# Nanobody replacements against a PilZ domain-containing protein

Our target was a PilZ domain-containing protein from Microbacteriaceae.

Target sequence: MTTTRPDEIRPDKATPTEPLAYPVPFLFDRSAPPRYRLRNASLETLTGIRFSLLGAGSMPVQAPITLGPGETAEIRIHGNDLARSTVLVVRWHRDNGDEYLWRASF

Starting nanobody, numbered sequentially rather than by an antibody scheme: EVKLVESGGGLVQPGGSLRLSCAASGFTVSIDVVGWYRQTPGKQRDLVADINSGGSTFYGDSVKGRFTISRDNTKNTVYLQMNSLKPEDTAVYYCAALVDLDSYRLYWGQGTQVTVSS

In silico complex, binder last:
């Protein structure tokens, strides 16, 4: 009865110290080029949302935006072969003011 | 904890070159992405180039073919070689990185001024 130490006491010690991932809060809808939509799928209001392109393609300069939970932004992005040649870079702030970045493929 | 220090800025004539350095220190986790941004007064920071830990590079259209981003993992340093500089390249240049510790959390350096003027 004293044999239970290996699996009852220590199953999680190797991994509990890793920080919890903050999942990307956006769903990126690519279904209707050149119109693209970015939905805030989180329960937080996200602020200072900014878009940049790396690679080929063009997009109008936009002021930073705010998206409440479930809200969607529409972005017009033009280019040939964006899936192969281009990355959309999304930056935003959470409620605590920290800034985050996600690279979205096409 | 995570510290990014830019250097190599300065005054240069049009057509000239500069090499910016971003030295990273103080981190206990791997850096996933390092990028260069630039900012002129009254405007937002614009993404200039980035490089991931595997060496893949991307550039903004206005600098493609003129600027080259590279990294030296033995020195924890990322470089931006800027050639054929134009007055419109004048800006404060910042490096930025993602650190695995906070997933997608972006950290910034203090900036280095680049001025392209005759």
């Amino acid at each position: 009865m004293t044999t239970t130490r290996p699996d009852e006491i220590r199953p999680d010690k190797a991994t509990p110290t890793e920080p919890l991932a903050y999942p990307v809060p956006f769903l990126f809808d690519r279904s209707a080029p050149p119109r693209y939509r970015l939905r805030n799928a989180s329960l937080e209001t996200l602020t200072g949302i900014r878009f940049s392109l790396l690679g080929a393609g063009s997009m109008p300069v936009q002021a930073p935006i705010t998206l409440g939970p479930g809200e969607t932004a529409e972005i017009r992005i033009h280019g040939n072969d964006l899936a192969r040649s281009t990355v959309l870079v999304v930056r935003w702030h959470r409620d605590n003011g920290d800034e985050y970045l996600w690279r979205a493929s096409f | 904890e995570v510290k990014l220090v830019e250097s190599g800025g300065g005054l240069v004539q049009p057509g000239g070159s500069l090499r910016l350095s971003c030295a990273a220190s103080g981190f206990t986790v791997s850096i996933d992405v390092v990028g260069w941004y630039r900012q002129t007064p009254g405007k937002q920071r614009d993404l200039v180039a980035d490089i991931n830990s595997g060496g893949s590079t991307f550039y903004g259209d206005s600098v493609k073919g003129r600027f080259t981003i590279s990294r030296d993992n033995t020195k924890n340093t990322v470089y931006l070689q800027m050639n054929s500089l134009k007055p419109e390249d004048t800006a404060v240049y910042y490096c930025a990185a993602l650190v695995d510790l906070d997933s997608y959390r972006l950290y910034w350096g203090q900036g280095t001024q680049v001025t392209v003027s005759s």

Every structure and effect on binding here was computed from a model's prediction of the interface, not measured.

## V33I and R105G

The first design combined V33I in CDR1 with R105G in CDR3, and was predicted to destabilize the complex severely. Binder V33 had only grazed target R103, but binder R105 had lain against target D98 and Y100, forming a salt bridge with the aspartate. The variant could not be placed reliably. Glycine's lack of charge and extra flexibility were plausible causes, although V33I may have contributed. The starting nanobody remained our baseline.

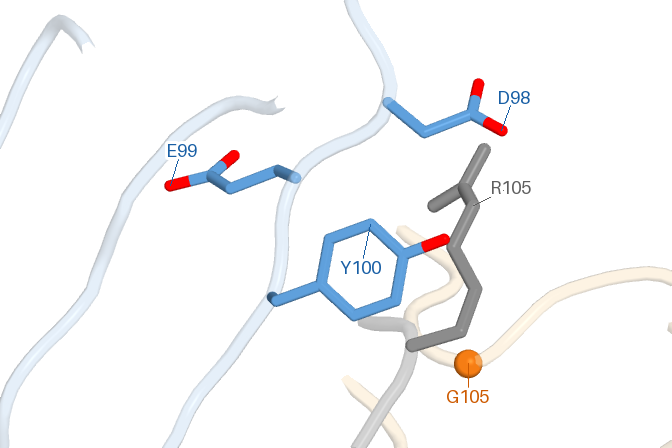
R105G, overlaid on the earlier pose, with the old side chain in gray, the new residue in orange and target D98, E99 and Y100 in blue. Only one of the repeated predictions is pictured each time, with dashes for its possible hydrogen bonds; only those that persist from model to model count as bonds in the text.

## F58P

With F58P in CDR2, predicted binding was greatly improved. The phenylalanine had rested on target L54 and V87, whereas proline hardly reached L54, so the contacts did not explain the gain. Perhaps proline's restricted backbone favored a useful local shape. This design became the baseline.

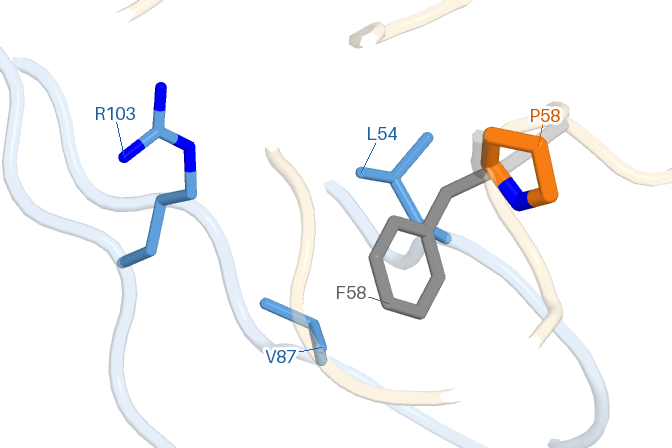
F58P beside target L54, V87 and R103.

## D32W and D102V

Together, D32W in CDR1 and D102V in CDR3 were predicted to be tolerated, with little net change. Binder D32 had brushed target R103, and tryptophan found no consistent partner. Binder V102 retained the contact with target A21 and added a main-chain hydrogen bond with target Y22, while binder P58 settled against target L54. These additions brought no overall advantage, and neither replacement was kept.

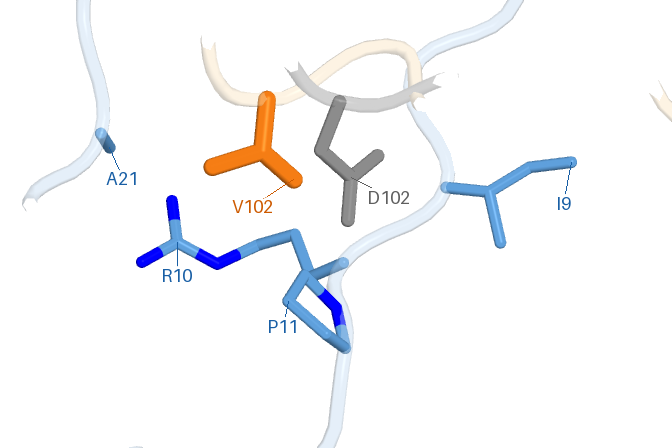
D102V with target I9, R10, P11 and A21.

## D50T and L98F

Pairing D50T in CDR2 with L98F in CDR3 sharply reduced predicted binding. Binder D50 had touched target L54 and formed a salt bridge with target R103, while binder L98 had only skimmed target L101 and R103. No dependable binding arrangement emerged for the variant. Threonine could not supply the charge, and phenylalanine may have crowded its neighbors, but we cannot separate the two effects.

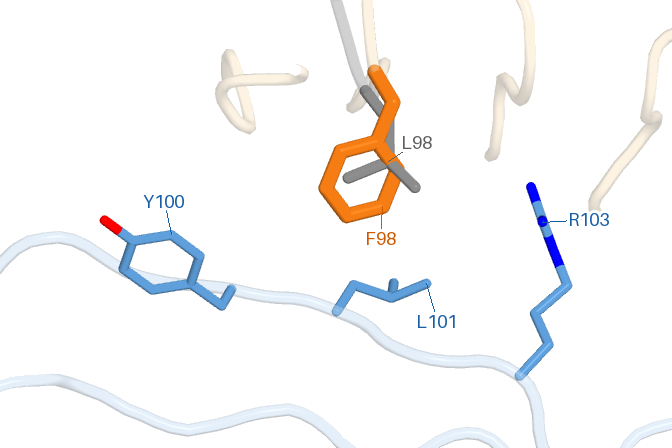
L98F, superimposed on the earlier pose, near target Y100, L101 and R103.

## R105K

The CDR3 replacement R105K left predicted binding essentially unchanged. Like arginine, lysine lay along target D98 and Y100 and made the salt bridge with D98. Elsewhere, binder S56 picked up a contact with target T86. A long, positive side chain of either kind apparently sufficed here. The baseline retained its arginine.

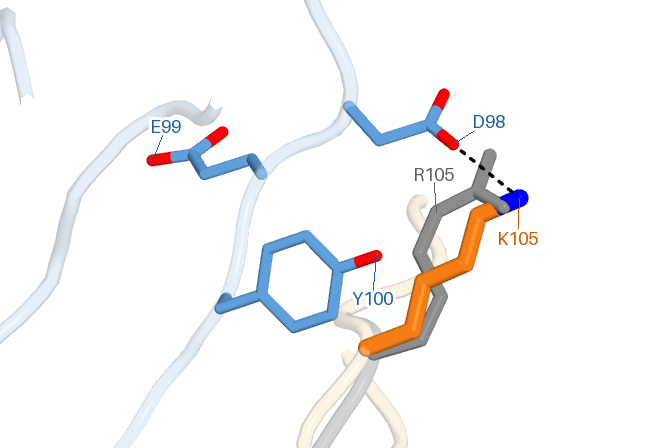
R105K alongside target D98, E99 and Y100.

## D50N, S53D and D102E

This design carried D50N and S53D in CDR2 plus D102E in CDR3, and was predicted to be highly damaging. In the baseline, binder D50 had paired with target R103, binder S53 had grazed target L54 and R103, and binder D102 had rested on target A21. The variant's placement was too uncertain to read contacts from. Asparagine preserves aspartate's size but not its charge, making the salt bridge a reasonable suspect, though the other replacements could share the blame.

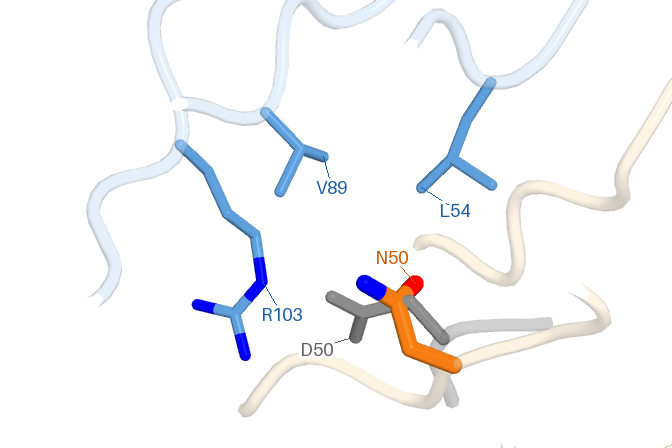
D50N, laid over the earlier pose, with target L54, V89 and R103.

## D32F

On its own, D32F in CDR1 was predicted to destabilize the complex strongly. Aspartate's faint contact with target R103 disappeared, and the ring found no lasting partner. Binder P58 gained contact with target L54, but binder L106 lost its packing against target R91 and Y100, suggesting a wider shift. Remember that tryptophan had been tolerated here alongside D102V, so neither bulk nor lost charge offered a complete explanation.

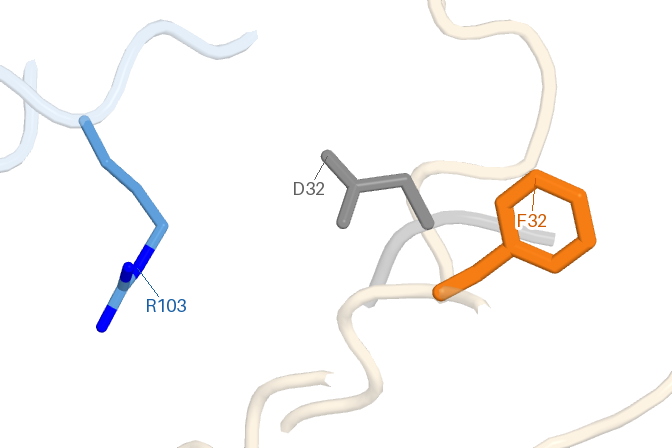
D32F and target R103.

## D50E

Predicted binding fell steeply with the single CDR2 replacement D50E. Aspartate had fitted against target L54 and R103, pairing with the arginine's charge, whereas the glutamate variant had no trustworthy placement. Notice that the charge was the same and the side chain just one methylene longer. Taken with the threonine and asparagine designs, this suggested a site needing aspartate's short reach, and probably its charge too.

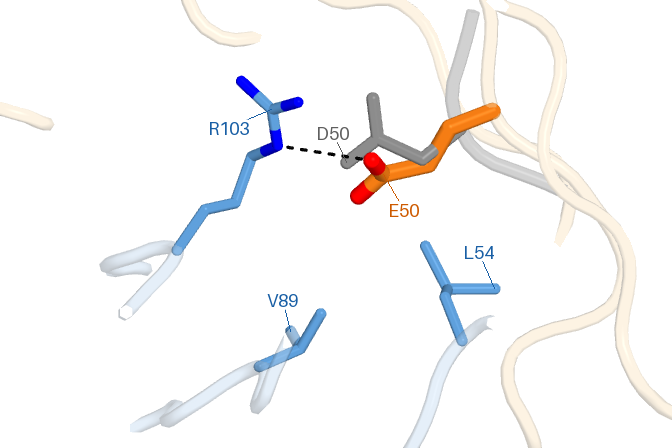
D50E among target L54, V89 and R103.

## S56T, Y104R and R105K

Combining S56T in CDR2 with Y104R and R105K in CDR3 was predicted to stabilize the complex. Binder S56 had lacked a regular partner, but threonine, with its extra methyl group, met target S85, T86 and V87. Binder R104 preserved tyrosine's packing against target V24 and its main-chain hydrogen bond with target L101, and added a hydrogen bond to the backbone of target Y22. Binder K105 maintained the salt bridge with target D98.

Since R105K alone had been neutral, the other two replacements were the likelier sources of the gain. All three entered the baseline.

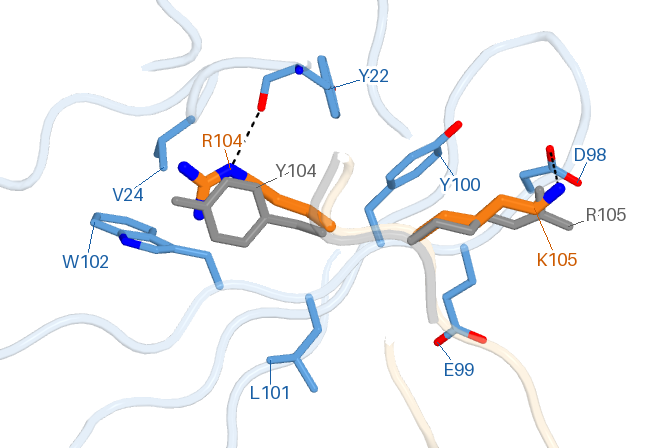
Y104R and R105K with target Y22, V24 and D98 through W102.

## R104Q

Next came R104Q in CDR3, and predicted binding was reduced. Glutamine held the main-chain hydrogen bond with target L101 but lost both the bond to target Y22 and the packing against target V24. The shorter, neutral side chain probably could not span the distance to that target loop.

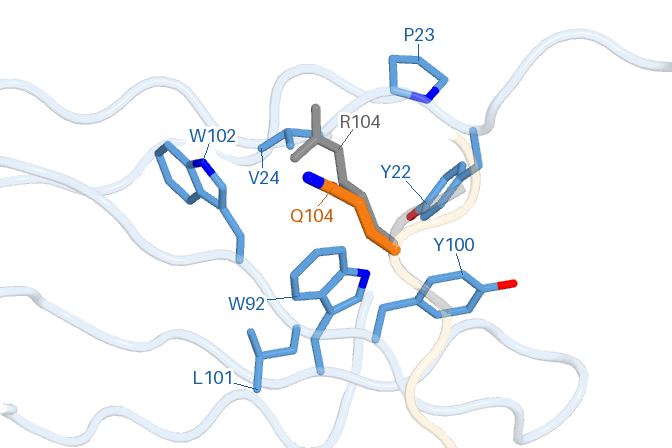
R104Q near target Y22, P23, V24 and L101.

## N52Q

In CDR2, N52Q was predicted to be damaging. Binder N52 had made a backbone-mediated hydrogen bond with target R103, which glutamine scarcely touched. Binder V34 gained a contact with that arginine, evidently without compensating. Lengthening the neutral amide may have spoiled the bonding geometry while offering no new attraction.

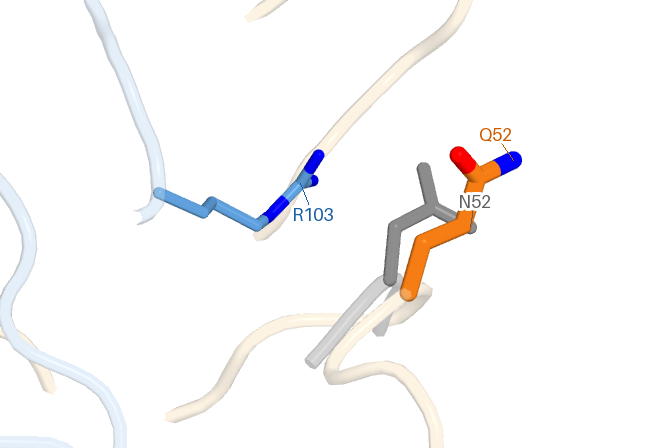
N52Q next to target R103.

## R104Y

Restoring the original CDR3 tyrosine through R104Y was predicted to destabilize the complex. The ring still met target V24, and the main chain still bonded to target L101, but the hydrogen bond to target Y22 was gone. Two main-chain bonds also vanished, from binder Y59 to target G55 and from binder D102 to target Y22. This reversal isolated arginine's contribution, which plausibly came from donating a hydrogen bond to the target's backbone at the end of a long side chain.

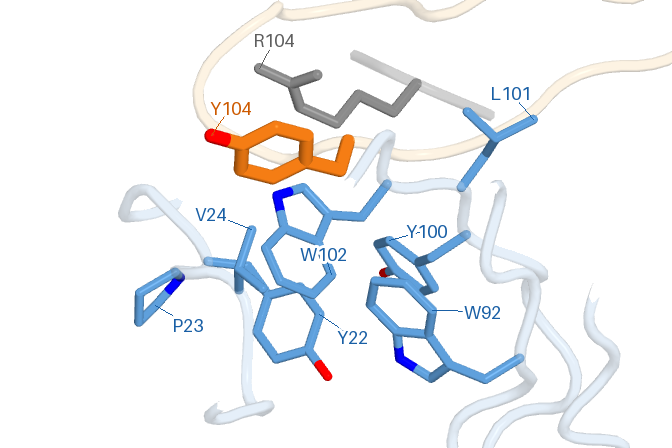
R104Y with target Y22, V24, L101 and W102.

## S53V, T56S and R104D

With S53V and T56S in CDR2 and R104D in CDR3, predicted binding was reduced. Binder V53 sat more fully against target L54 and V87 than serine had, but binder S56 gave up threonine's contacts with target S85 through V87. Binder D104 lost arginine's interactions and merely brushed target Y100. Hydrogen bonds from binder N52 to target R103 and from binder D102 to target Y22 disappeared too. These losses seemingly outweighed anything valine offered.

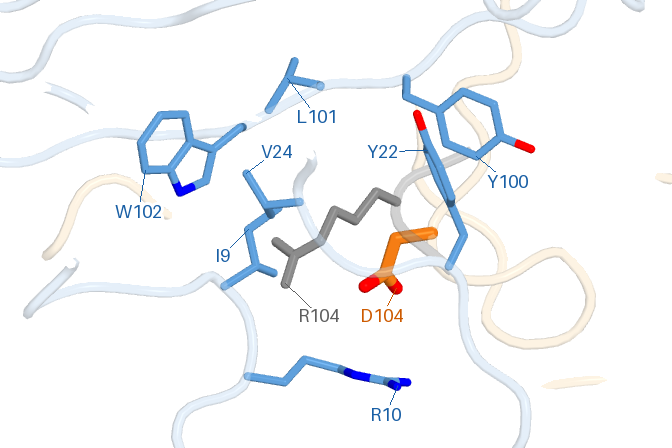
R104D in the vicinity of target Y22, V24, Y100 and L101.

## T57S and L101I

The pair T57S in CDR2 and L101I in CDR3 was predicted to be very damaging. Binder T57 had leaned on target G55, whereas serine hydrogen-bonded to target R103. Meanwhile, binder N52 lost its bond to that arginine, and binder P58 gained contact with target L54. Neither side chain at binder position 101 engaged the target consistently. CDR2 may have rearranged unfavorably, but the contacts hardly accounted for so large an effect.

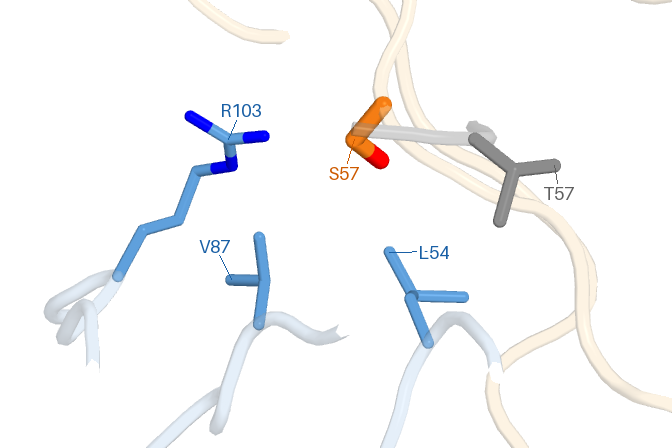
T57S, with the earlier binder overlaid on the new pose, beside target L54, V87 and R103.

## N52E and P58L

Two CDR2 replacements, N52E and P58L, were together predicted to be advantageous. Binder E52 exchanged asparagine's hydrogen bond for packing and a salt bridge with target R103. Binder L58 covered target L54 and V87, a hydrophobic patch that proline had hardly reached. Elsewhere, binder V33 met target R103, and binder Q44 bonded to the backbone of target Q62. Binder D50 lost its packing against target R103 but kept the salt bridge, and binder T57 left target G55.

Because the similarly sized glutamine had reduced predicted binding at position 52, glutamate's charge may have mattered, though neither replacement was tested alone. Both joined the baseline.

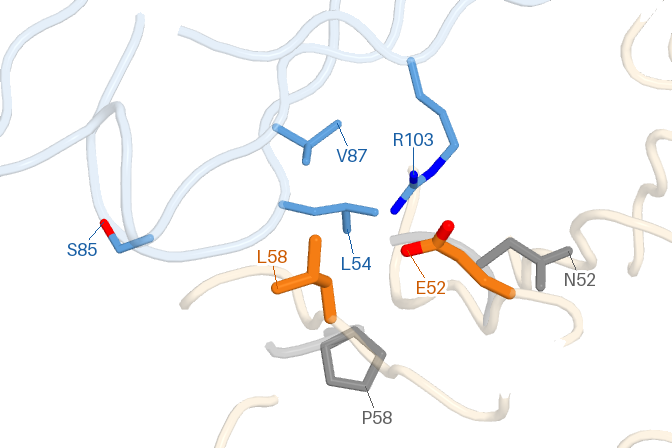
N52E and P58L with target L54, S85, V87 and R103.

## Y59F and L106F

Predicted binding was greatly reduced by Y59F in CDR2 together with L106F in CDR3. Binder F59 kept the main-chain bond with target G55. Binder F106 retained leucine's contacts with target R91, E99 and L101, including the main-chain bond to E99, and added target Y100. However, the binder's framework residue R45 lost its hydrogen bond with target R91. The larger ring may have disturbed that arginine, although removing the hydroxyl at binder position 59 could also have mattered.

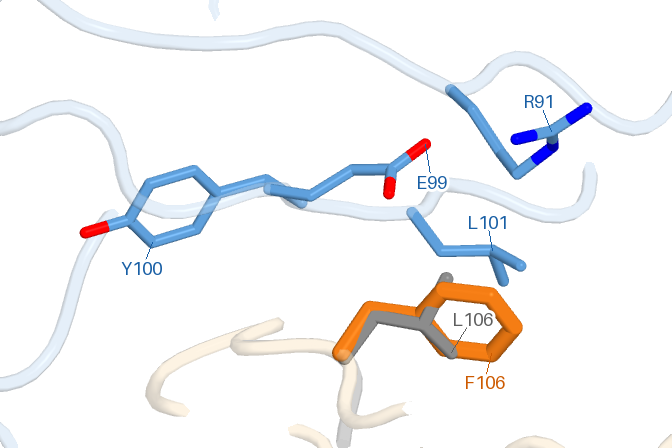
L106F among target R91, E99, Y100 and L101.

## G54E, L58H and R104Y

A design with G54E and L58H in CDR2 and R104Y in CDR3 was predicted to destabilize the complex severely. Binder position 54 had no stable target contact before or after. Binder H58 kept target L54 and hydrogen-bonded to target R103, but lost target V87. Binder Y104 added contact with target W102 while giving up the bond to target Y22. Packing also disappeared between binder S103 and target P19, and between binder W108 and target R91. R104Y had been unfavorable alone, so it probably explained part of the decline.

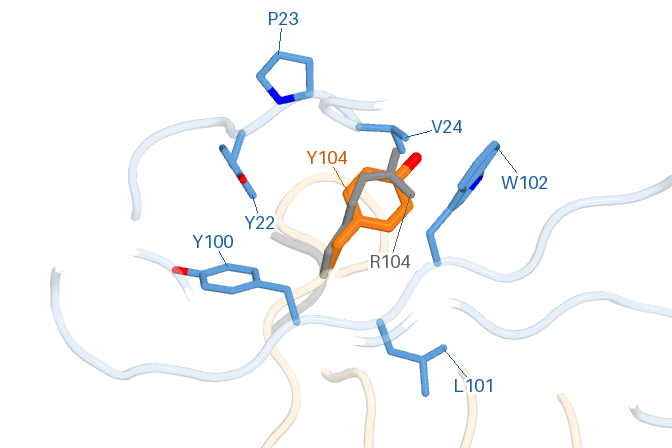
R104Y beside target Y22, V24, Y100 and W102.

## The resulting nanobody and what the predictions favored

The best design overall was the baseline established by N52E and P58L. It differed from the start by N52E, S56T, F58L, Y104R and R105K, with greatly improved predicted binding and a confidently modelled interface.

Final sequence: EVKLVESGGGLVQPGGSLRLSCAASGFTVSIDVVGWYRQTPGKQRDLVADIESGGTTLYGDSVKGRFTISRDNTKNTVYLQMNSLKPEDTAVYYCAALVDLDSRKLYWGQGTQVTVSS

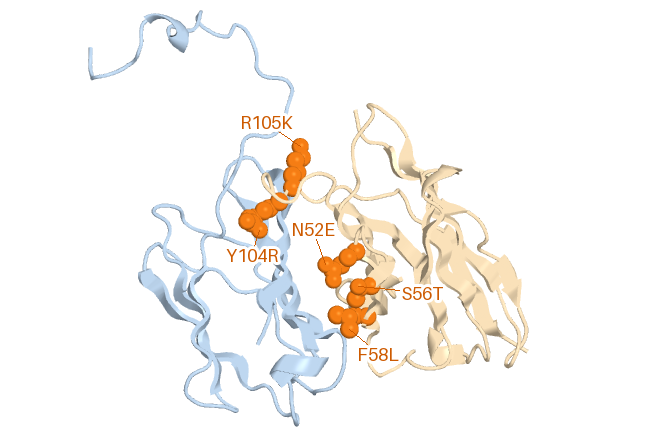
The whole final complex, with the target in pale blue, the binder in pale orange and side chains that differ from the start as orange spheres.

So what did this target want? In CDR2, the predictions favored negative charge around target R103, supplied by aspartate at binder position 50 and glutamate at 52. Leucine at 58 suited target L54 and V87 alongside that glutamate, although proline's advantage over phenylalanine showed that more packing was not always better. Threonine at 56 arrived in a favorable combination, but was never isolated and was not among the final design's main contacts.

In CDR3, they favored arginine at 104 reaching target Y22 and V24, lysine or arginine at 105 pairing with target D98, and leucine at 106. Main-chain hydrogen bonds tied this loop to target Y22, E99 and L101. The binder's framework also carried the interface through Y37, Q44, R45, L47 and W108, none of which was varied.

The predictions argued against lengthening binder D50, or introducing phenylalanine at 32, glutamine at 52, or glutamine or tyrosine at 104. More tentatively, since these replacements came in groups, they discouraged removing the charge at 50 or 105, placing an acid at 104, or putting a bulky ring at 106.